Researcher: The target is a bacterial DUF2846 domain-containing protein: MLKTLCKTAAVLSVALLYGCASSPSMEKMQTEVAQYSLPKAPVADKGLVYVVRPSNAGMMVRFNVFLDDKEANSEMGYNRGNQYIYFFVTPGQHVISSKAENWADTTVTVKAGEVVYLKQEVEVGVVMARNSLKVLNDVEGRYLVKDASLGTIAKESK

The starting nanobody, numbered sequentially rather than by an antibody scheme, is: ELQLVESGGGLVQAGGSLTVSCAASGFTFSSYVVHWSRQAPGKERELVATIDPSGSTNYADTVKGRFTISRDNAKNTLYLQMNSLKPEDTAMYYCARLGEDDVGLLYWGQGTQVTVSG

This is the structural model for those sequences.
Amino acid sequence: MLKTLCKTAAVLSVALLYGCASSPSMEKMQTEVAQYSLPKAPVADKGLVYVVRPSNAGMMVRFNVFLDDKEANSEMGYNRGNQYIYFFVTPGQHVISSKAENWADTTVTVKAGEVVYLKQEVEVGVVMARNSLKVLNDVEGRYLVKDASLGTIAKESK
Amino acid sequence: ELQLVESGGGLVQAGGSLTVSCAASGFTFSSYVVHWSRQAPGKERELVATIDPSGSTNYADTVKGRFTISRDNAKNTLYLQMNSLKPEDTAMYYCARLGEDDVGLLYWGQGTQVTVSG
């Protein structure tokens, strides 16, 4: 009697993609991150954004991350498989964009001293890889960052 | 040389079932994300189902519960089991591989035609 996270993940993803993964329970994730310190700590007067790309699927494919607009000067970095990047933002509303064959855009509102986590996922396109970008809760975010390696950071702030 | 060769397409009545297969060669099949896509006449090619090296799968909403993607890494073969077929499933079905390069370039097979009548 298998209840896969594929079928219950619809709450977090608008139900386009199910992983039939052996994803850890919330309780396991909470336990594993209880004493974990982020590689870059938040600061009191800024928001901190982590973008993590879990999984080794499409390991060499990279997705470039942009802050607020899609101009070259707004590129903050990129992730390959099982990598994360981070950057600071002013408190308030920001659009985070991830570039592949498509653009995946997500709007977040970040308070001073707050950390926000976004997940990049590999999807299949027509010519090249596509991606999606989803907001994670704090426990999931720390869990995935803990399991990943540092990606390529172009800018730590804009 | 890298090849993806689809087979098993044909004419089937609505409500019927069909399995299409894709034989892969020229690369380490087990290490790649592979997928089925389809293109109906006059429409853009659309993703049907994907399967990654760990066996994790994803499906388009239009086929969930009716189609099953699977892989046999020992035989370098990708499968799509299609059940409860509808006329709107009529399309050329393509096998493809997601590249392991900066942009993830796709390599496509030539396709196999599935026609659902009635």

Modeller: Every structure and every effect on binding described here is computed, not measured.

Researcher: The first trial is D101I in the binder's CDR3, where the aspartate shares a backbone hydrogen bond with target V61. Does it sacrifice predicted binding strength?

Modeller: Yes, a great deal, so the start remains the reference. No reliable pose emerges. A backbone bond alone doesn't explain this, but aspartate may support a loop shape that isoleucine disfavors.

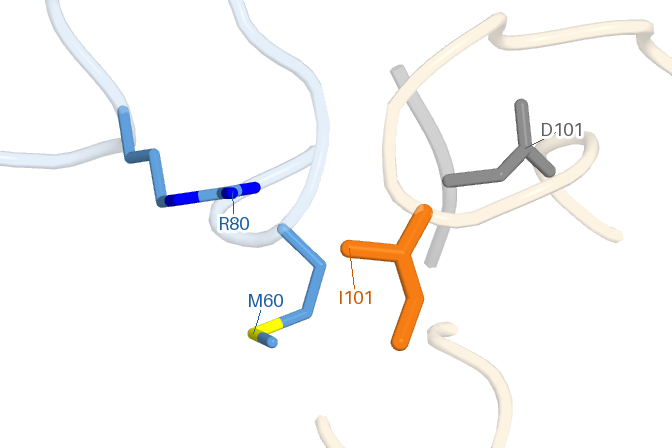
Binder mutation D101I, with the old side chain gray, the new one orange, and target M60 and R80 blue. Here and below, any dashes link polar atoms that lie close in one sampled model; the text follows the consensus of the predictions, so the two can differ.

Researcher: In CDR3, L98 rests against target A129. Tell me if L98F compromises binding.

Modeller: Yes, predicted binding is compromised, and leucine stays. The binder's placement becomes uncertain, perhaps because a rigid ring fits poorly against the target's strand.

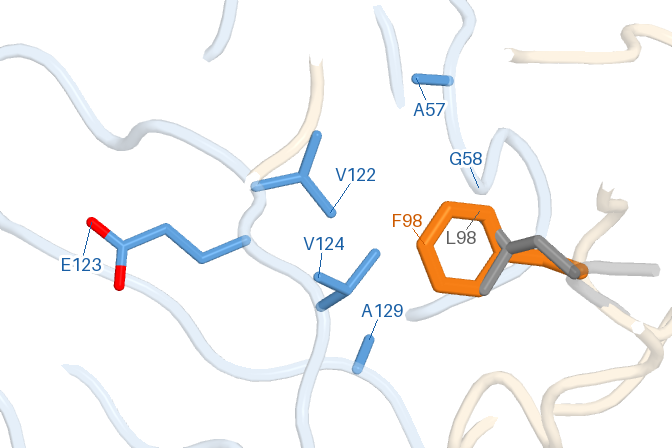
L98F among target A57, G58, V122, V124 and A129.

Researcher: H35 in CDR1 packs against target V124, while T57 in CDR2 grazes target G19. With H35V and T57I, would the binder hold on more firmly?

Modeller: No, far less firmly in the prediction, so both are dropped. There is no dependable pose. Valine may fall short of target V124, but the two effects can't be separated.

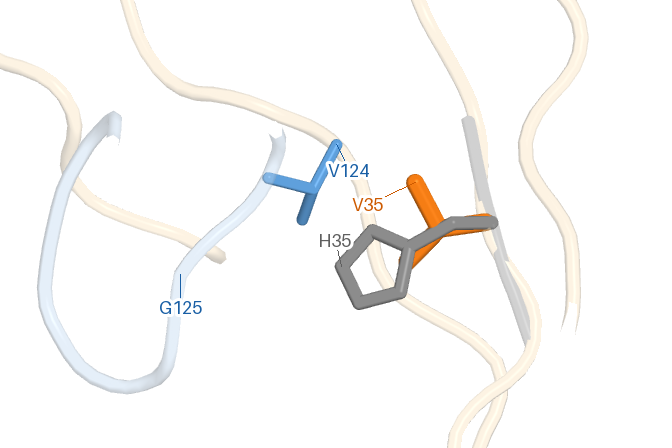
H35V, overlaid on the reference pose, near target V124 and G125.

Researcher: G104 in CDR3 hydrogen-bonds to target A129, backbone to backbone. Can G104S be regarded as beneficial?

Modeller: No, it is predicted to be highly detrimental, and glycine stays. The complex is left poorly defined. Pairing these backbones may require glycine's small size or its unusual backbone angles.

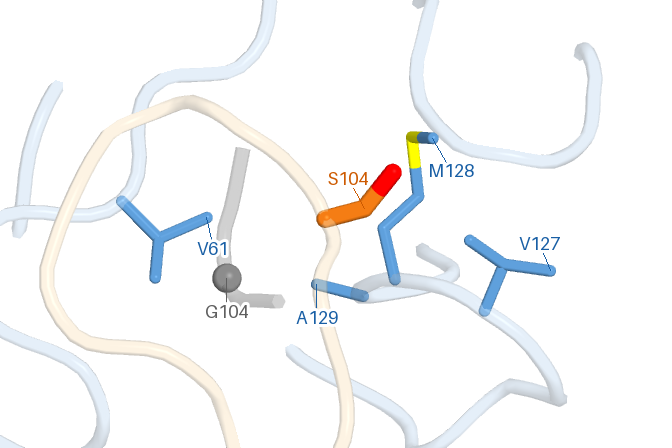
G104S, overlaid on the reference pose, with target V61, V127, M128 and A129.

Researcher: V33 in CDR1 sits against target A57, and binder T57 skims target G19. Do V33L and T57L together sacrifice strength?

Modeller: No, computed strength improves, and this becomes the reference. L33 lightly touches target A57 and V124, while L57 has no lasting target contact. These contacts don't explain the gain, and neither mutation can take sole credit.

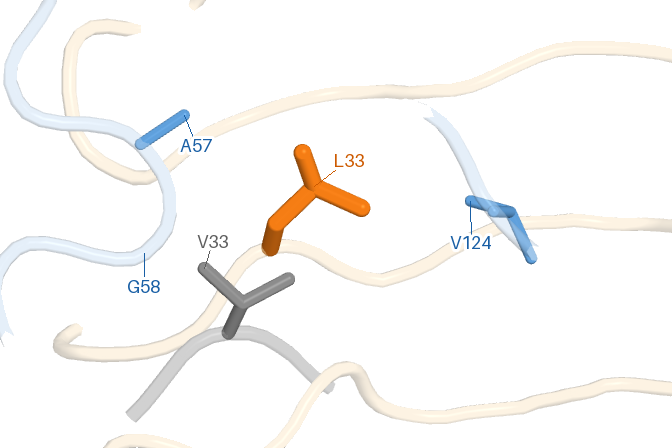
V33L beside target A57, G58 and V124.

Researcher: Back to binder D101 and its backbone bond with target V61. Tell me if D101E compromises binding.

Modeller: Yes, modelled binding weakens, so the reference stands. E101 only brushes target M60 and V61, and binder E100 loses its packing against M60. The charge is unchanged, which suggests that the extra length unsettles the loop.

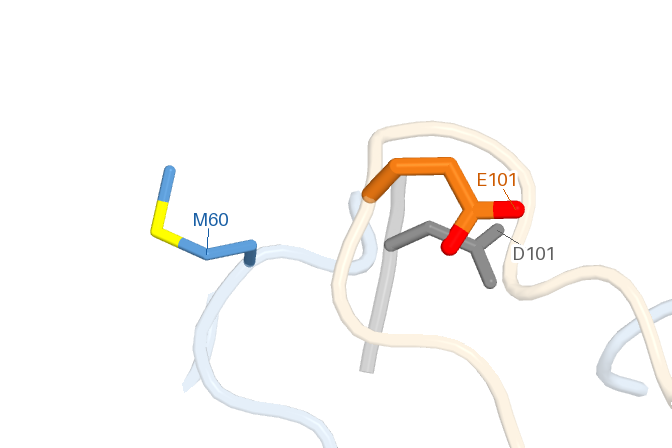
D101E next to target M60.

Researcher: With G104Q, replacing the glycine paired with the backbone of target A129, would the binder grip more firmly?

Modeller: No, the expected grip is much weaker, and glycine is kept. No convincing pose is found. As with serine, adding a side chain probably crowds or distorts the backbone pairing.

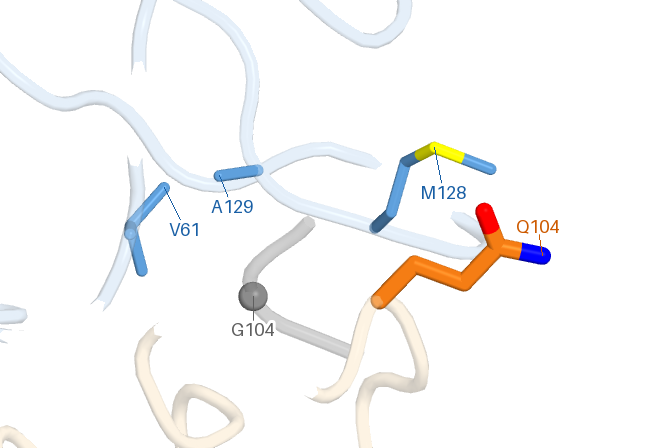
G104Q, overlaid on the reference pose, near target V61, M128 and A129.

Researcher: L106 in CDR3 lies along target V124 through M128 and makes a backbone hydrogen bond with V127. Is L106F beneficial for engaging the target?

Modeller: No, it is very detrimental in the prediction and is discarded. The binder can't be placed with confidence. Although this stretch is hydrophobic, a broad ring may prevent the backbones from approaching closely.

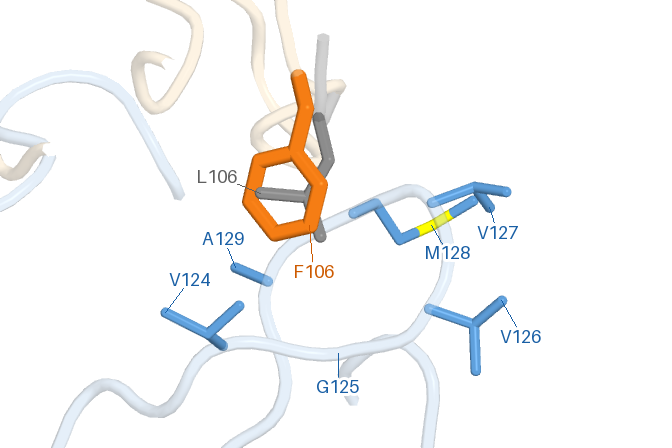
L106F along target V124 through A129.

Researcher: D102 in CDR3 packs against target R62, bonds with its backbone, and forms a salt bridge with target R80. Does D102M sacrifice strength?

Modeller: Yes, predicted strength falls sharply, so aspartate remains. The pose is unresolved, but uncharged methionine cannot form a salt bridge, a likely cost beside these arginines.

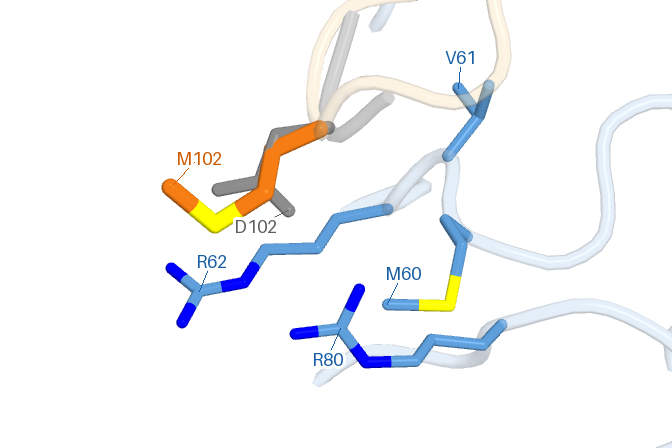
D102M with target M60, V61, R62 and R80.

Researcher: V103 in CDR3 leans on target M128 and shares a backbone hydrogen bond with target A129. Tell me if V103L compromises binding.

Modeller: It doesn't; it strengthens predicted binding and joins the reference. L103 keeps the same contacts. Its longer hydrophobic side chain may fit more snugly against the flexible methionine.

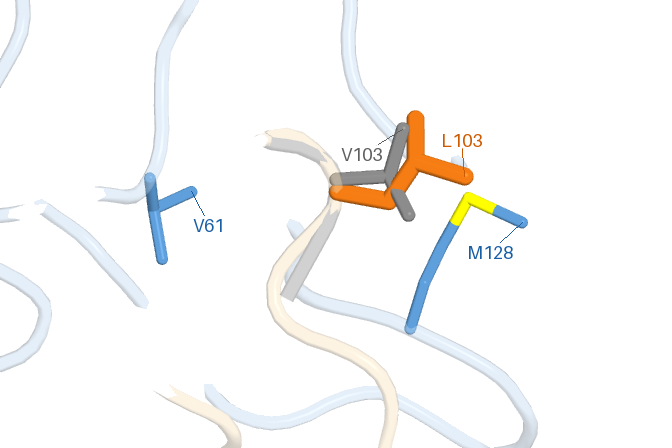
V103L beside target V61 and M128.

Researcher: In this new reference, D101 still bonds to the backbone of target V61. Would D101E now give a firmer hold?

Modeller: No, the computed hold is far weaker, and D101 stays. Again, E101 makes only glancing contact with target M60 and V61, and the backbone bond is gone. The shorter acid seems to suit this loop's geometry.

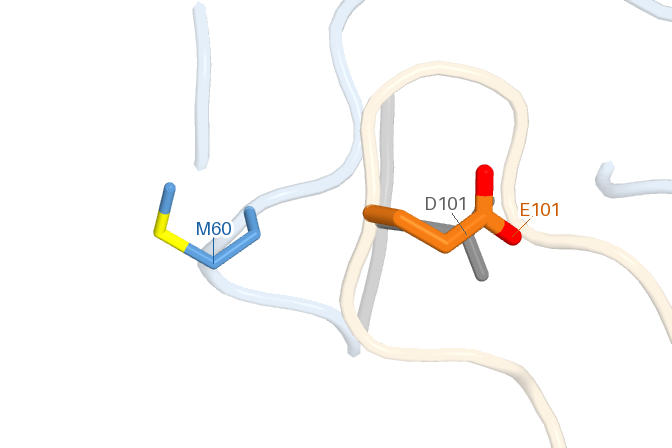
D101E near target M60.

Researcher: Binder L33 now packs against target A57. E100 in CDR3 hydrogen-bonds to the backbone of target G58, M59 and M60, and rests on G58 and M60. Can L33W with E100D be regarded as beneficial?

Modeller: No, the pair is predicted to be severely detrimental and isn't kept. The binder shifts, with W33 still against target A57 and D100 scarcely reaching target M60. Aspartate is probably too short for glutamate's hydrogen bonds, though the bulky tryptophan could also drive the shift.

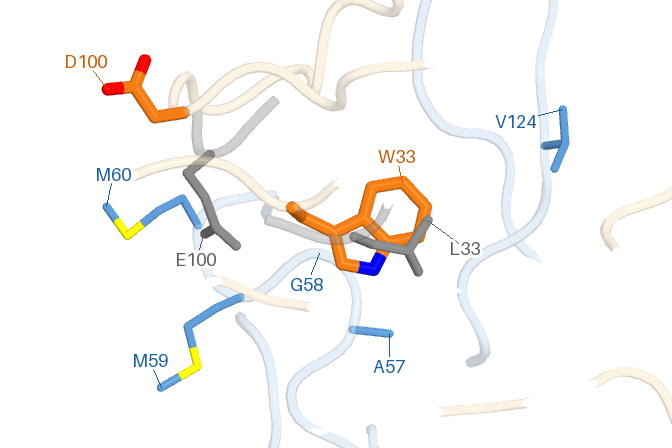
E100D and L33W with target A57 through M60 and V124.

Researcher: The next trial pairs E100D with G104R, changing residues bonded to the target backbone at G58 through M60 and at A129, respectively. Does that sacrifice strength?

Modeller: Yes, much of the predicted strength is lost, and the reference is unchanged. No trustworthy pose remains. Shortened reach and crowding by arginine are both plausible, and the other glycine replacements suggest that G104R could be costly by itself.

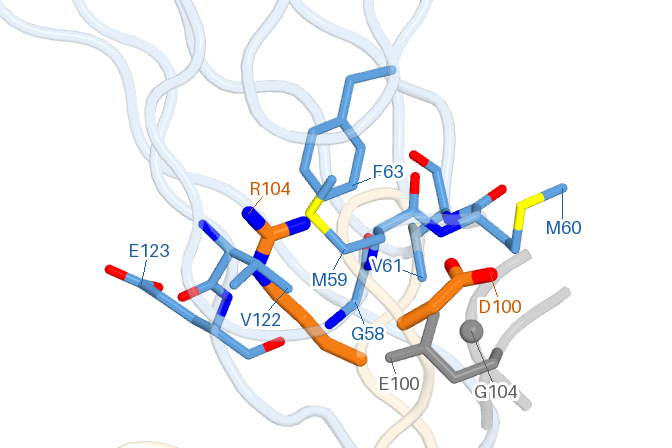
E100D and G104R, overlaid on the reference pose, near target G58 through V61 and V122.

Researcher: Binder D102 currently forms salt bridges with target R62 and R80, alongside its packing and backbone bond with R62. Tell me if D102W compromises binding.

Modeller: Yes, modelled binding is badly compromised, so tryptophan is dropped. Its arrangement is uncertain. Aromatic rings can stack on arginine, but that apparently doesn't replace the negative charge here.

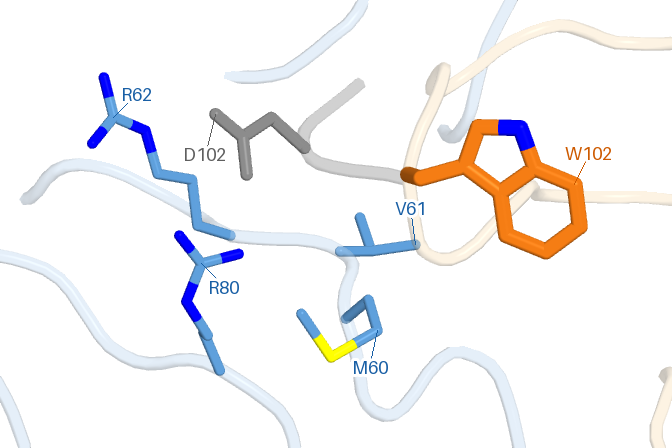
D102W, overlaid on the reference pose, with target M60, V61, R62 and R80.

Researcher: With D102Y replacing that same aspartate between target R62 and R80, would the binder hold more firmly?

Modeller: No, it is expected to hold far less firmly, and D102 stays. Again there is no clear pose. Methionine, tryptophan and tyrosine are all larger and uncharged, so lost charge, added bulk or both may be responsible.

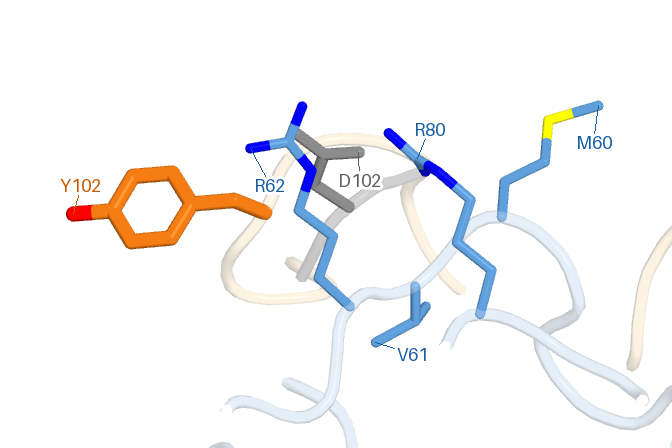
D102Y beside target M60, V61, R62 and R80.

Researcher: Binder L106 now lies against target G125 through M128, with its backbone bond to V127. Can L106I be regarded as beneficial?

Modeller: Yes, it benefits predicted binding and enters the reference. I106 keeps the bond and the packing on target V126, V127 and M128, but no longer packs against G125. The contacts don't explain the gain, though isoleucine's branching near the backbone may favor an extended shape suited to pairing.

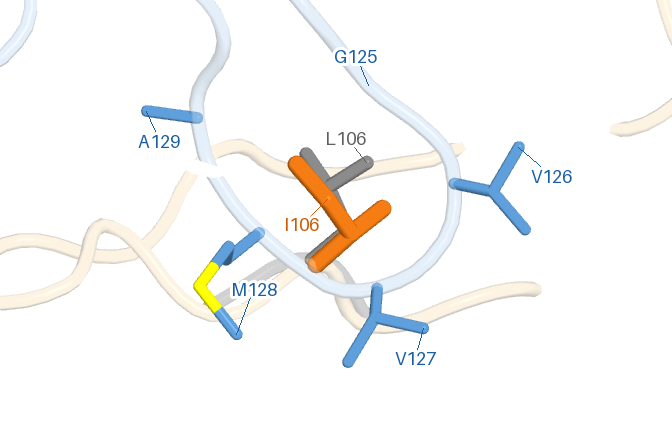
L106I along target G125 through A129.

Researcher: In CDR3, G99 grazes target V61, and L105 brushes target V127 and M128. Do G99F and L105I sacrifice strength?

Modeller: Yes, computed strength drops steeply, and neither is carried forward. The binder has no well-defined placement. Residues with little target contact may still shape the loop, but either mutation could be responsible.

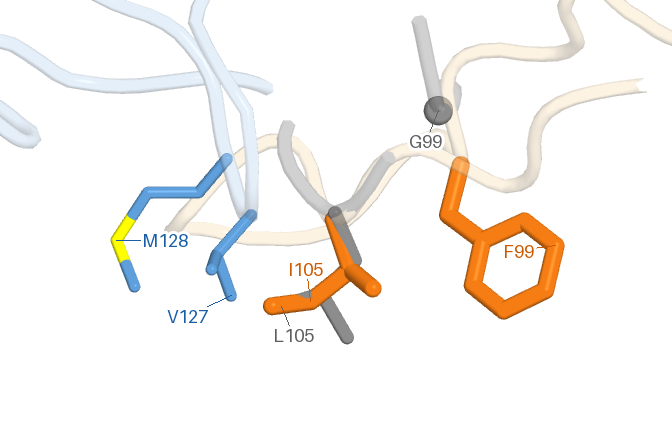
L105I and G99F with target V127 and M128.

Researcher: Binder L98 packs against target A129, and binder G99 just reaches target V61. Tell me if L98I with G99T compromises binding.

Modeller: Yes, predicted binding suffers greatly, so the reference stands. No credible pose emerges. Adjacent side chains that branch near the backbone might strain CDR3. Both trials replacing G99 fare poorly, but neither isolates it.

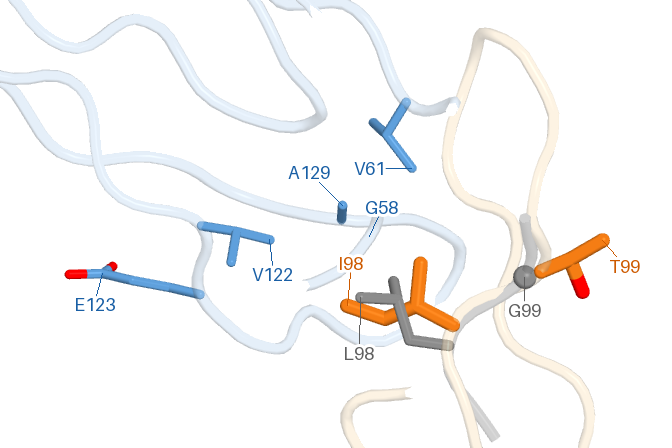
L98I and G99T among target G58, V61, V122, E123 and A129.

Researcher: Which design is best overall?

Modeller: The one carrying V33L, T57L, V103L and L106I, which is predicted to bind far better than the start: ELQLVESGGGLVQAGGSLTVSCAASGFTFSSYLVHWSRQAPGKERELVATIDPSGSLNYADTVKGRFTISRDNAKNTLYLQMNSLKPEDTAMYYCARLGEDDLGLIYWGQGTQVTVSG

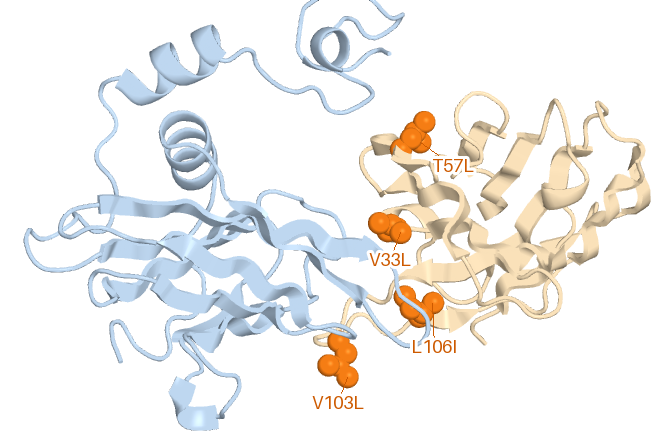
The final complex, with the target pale blue, the binder pale orange, and side chains that differ from the start as orange spheres.

Researcher: What does this target want from a binder?

Modeller: The predictions favor a CDR3 that hydrogen-bonds to the target's backbone along two stretches. Facing target G58 through R62, they favor acids of particular lengths: E100 to reach the backbone, the shorter D101 to pair with target V61, and D102 to meet target R62 and R80.

Along the hydrophobic stretch from target V124 to A129, they favor aliphatic side chains, with leucine at binder positions 98 and 103 and isoleucine at 106, plus glycine at 104. Binder H35, L47 and T50 pack around target V124, and binder W108 rests on target V126 and bonds to its backbone, though no trial isolates their contributions.

They argue against aromatic rings at binder positions 98, 102 and 106, a side chain at 104, a longer or hydrophobic residue at 101, and bulky neutral replacements for D102. Shortening E100 or replacing G99 or H35 also looks risky, on the weaker evidence of paired mutations.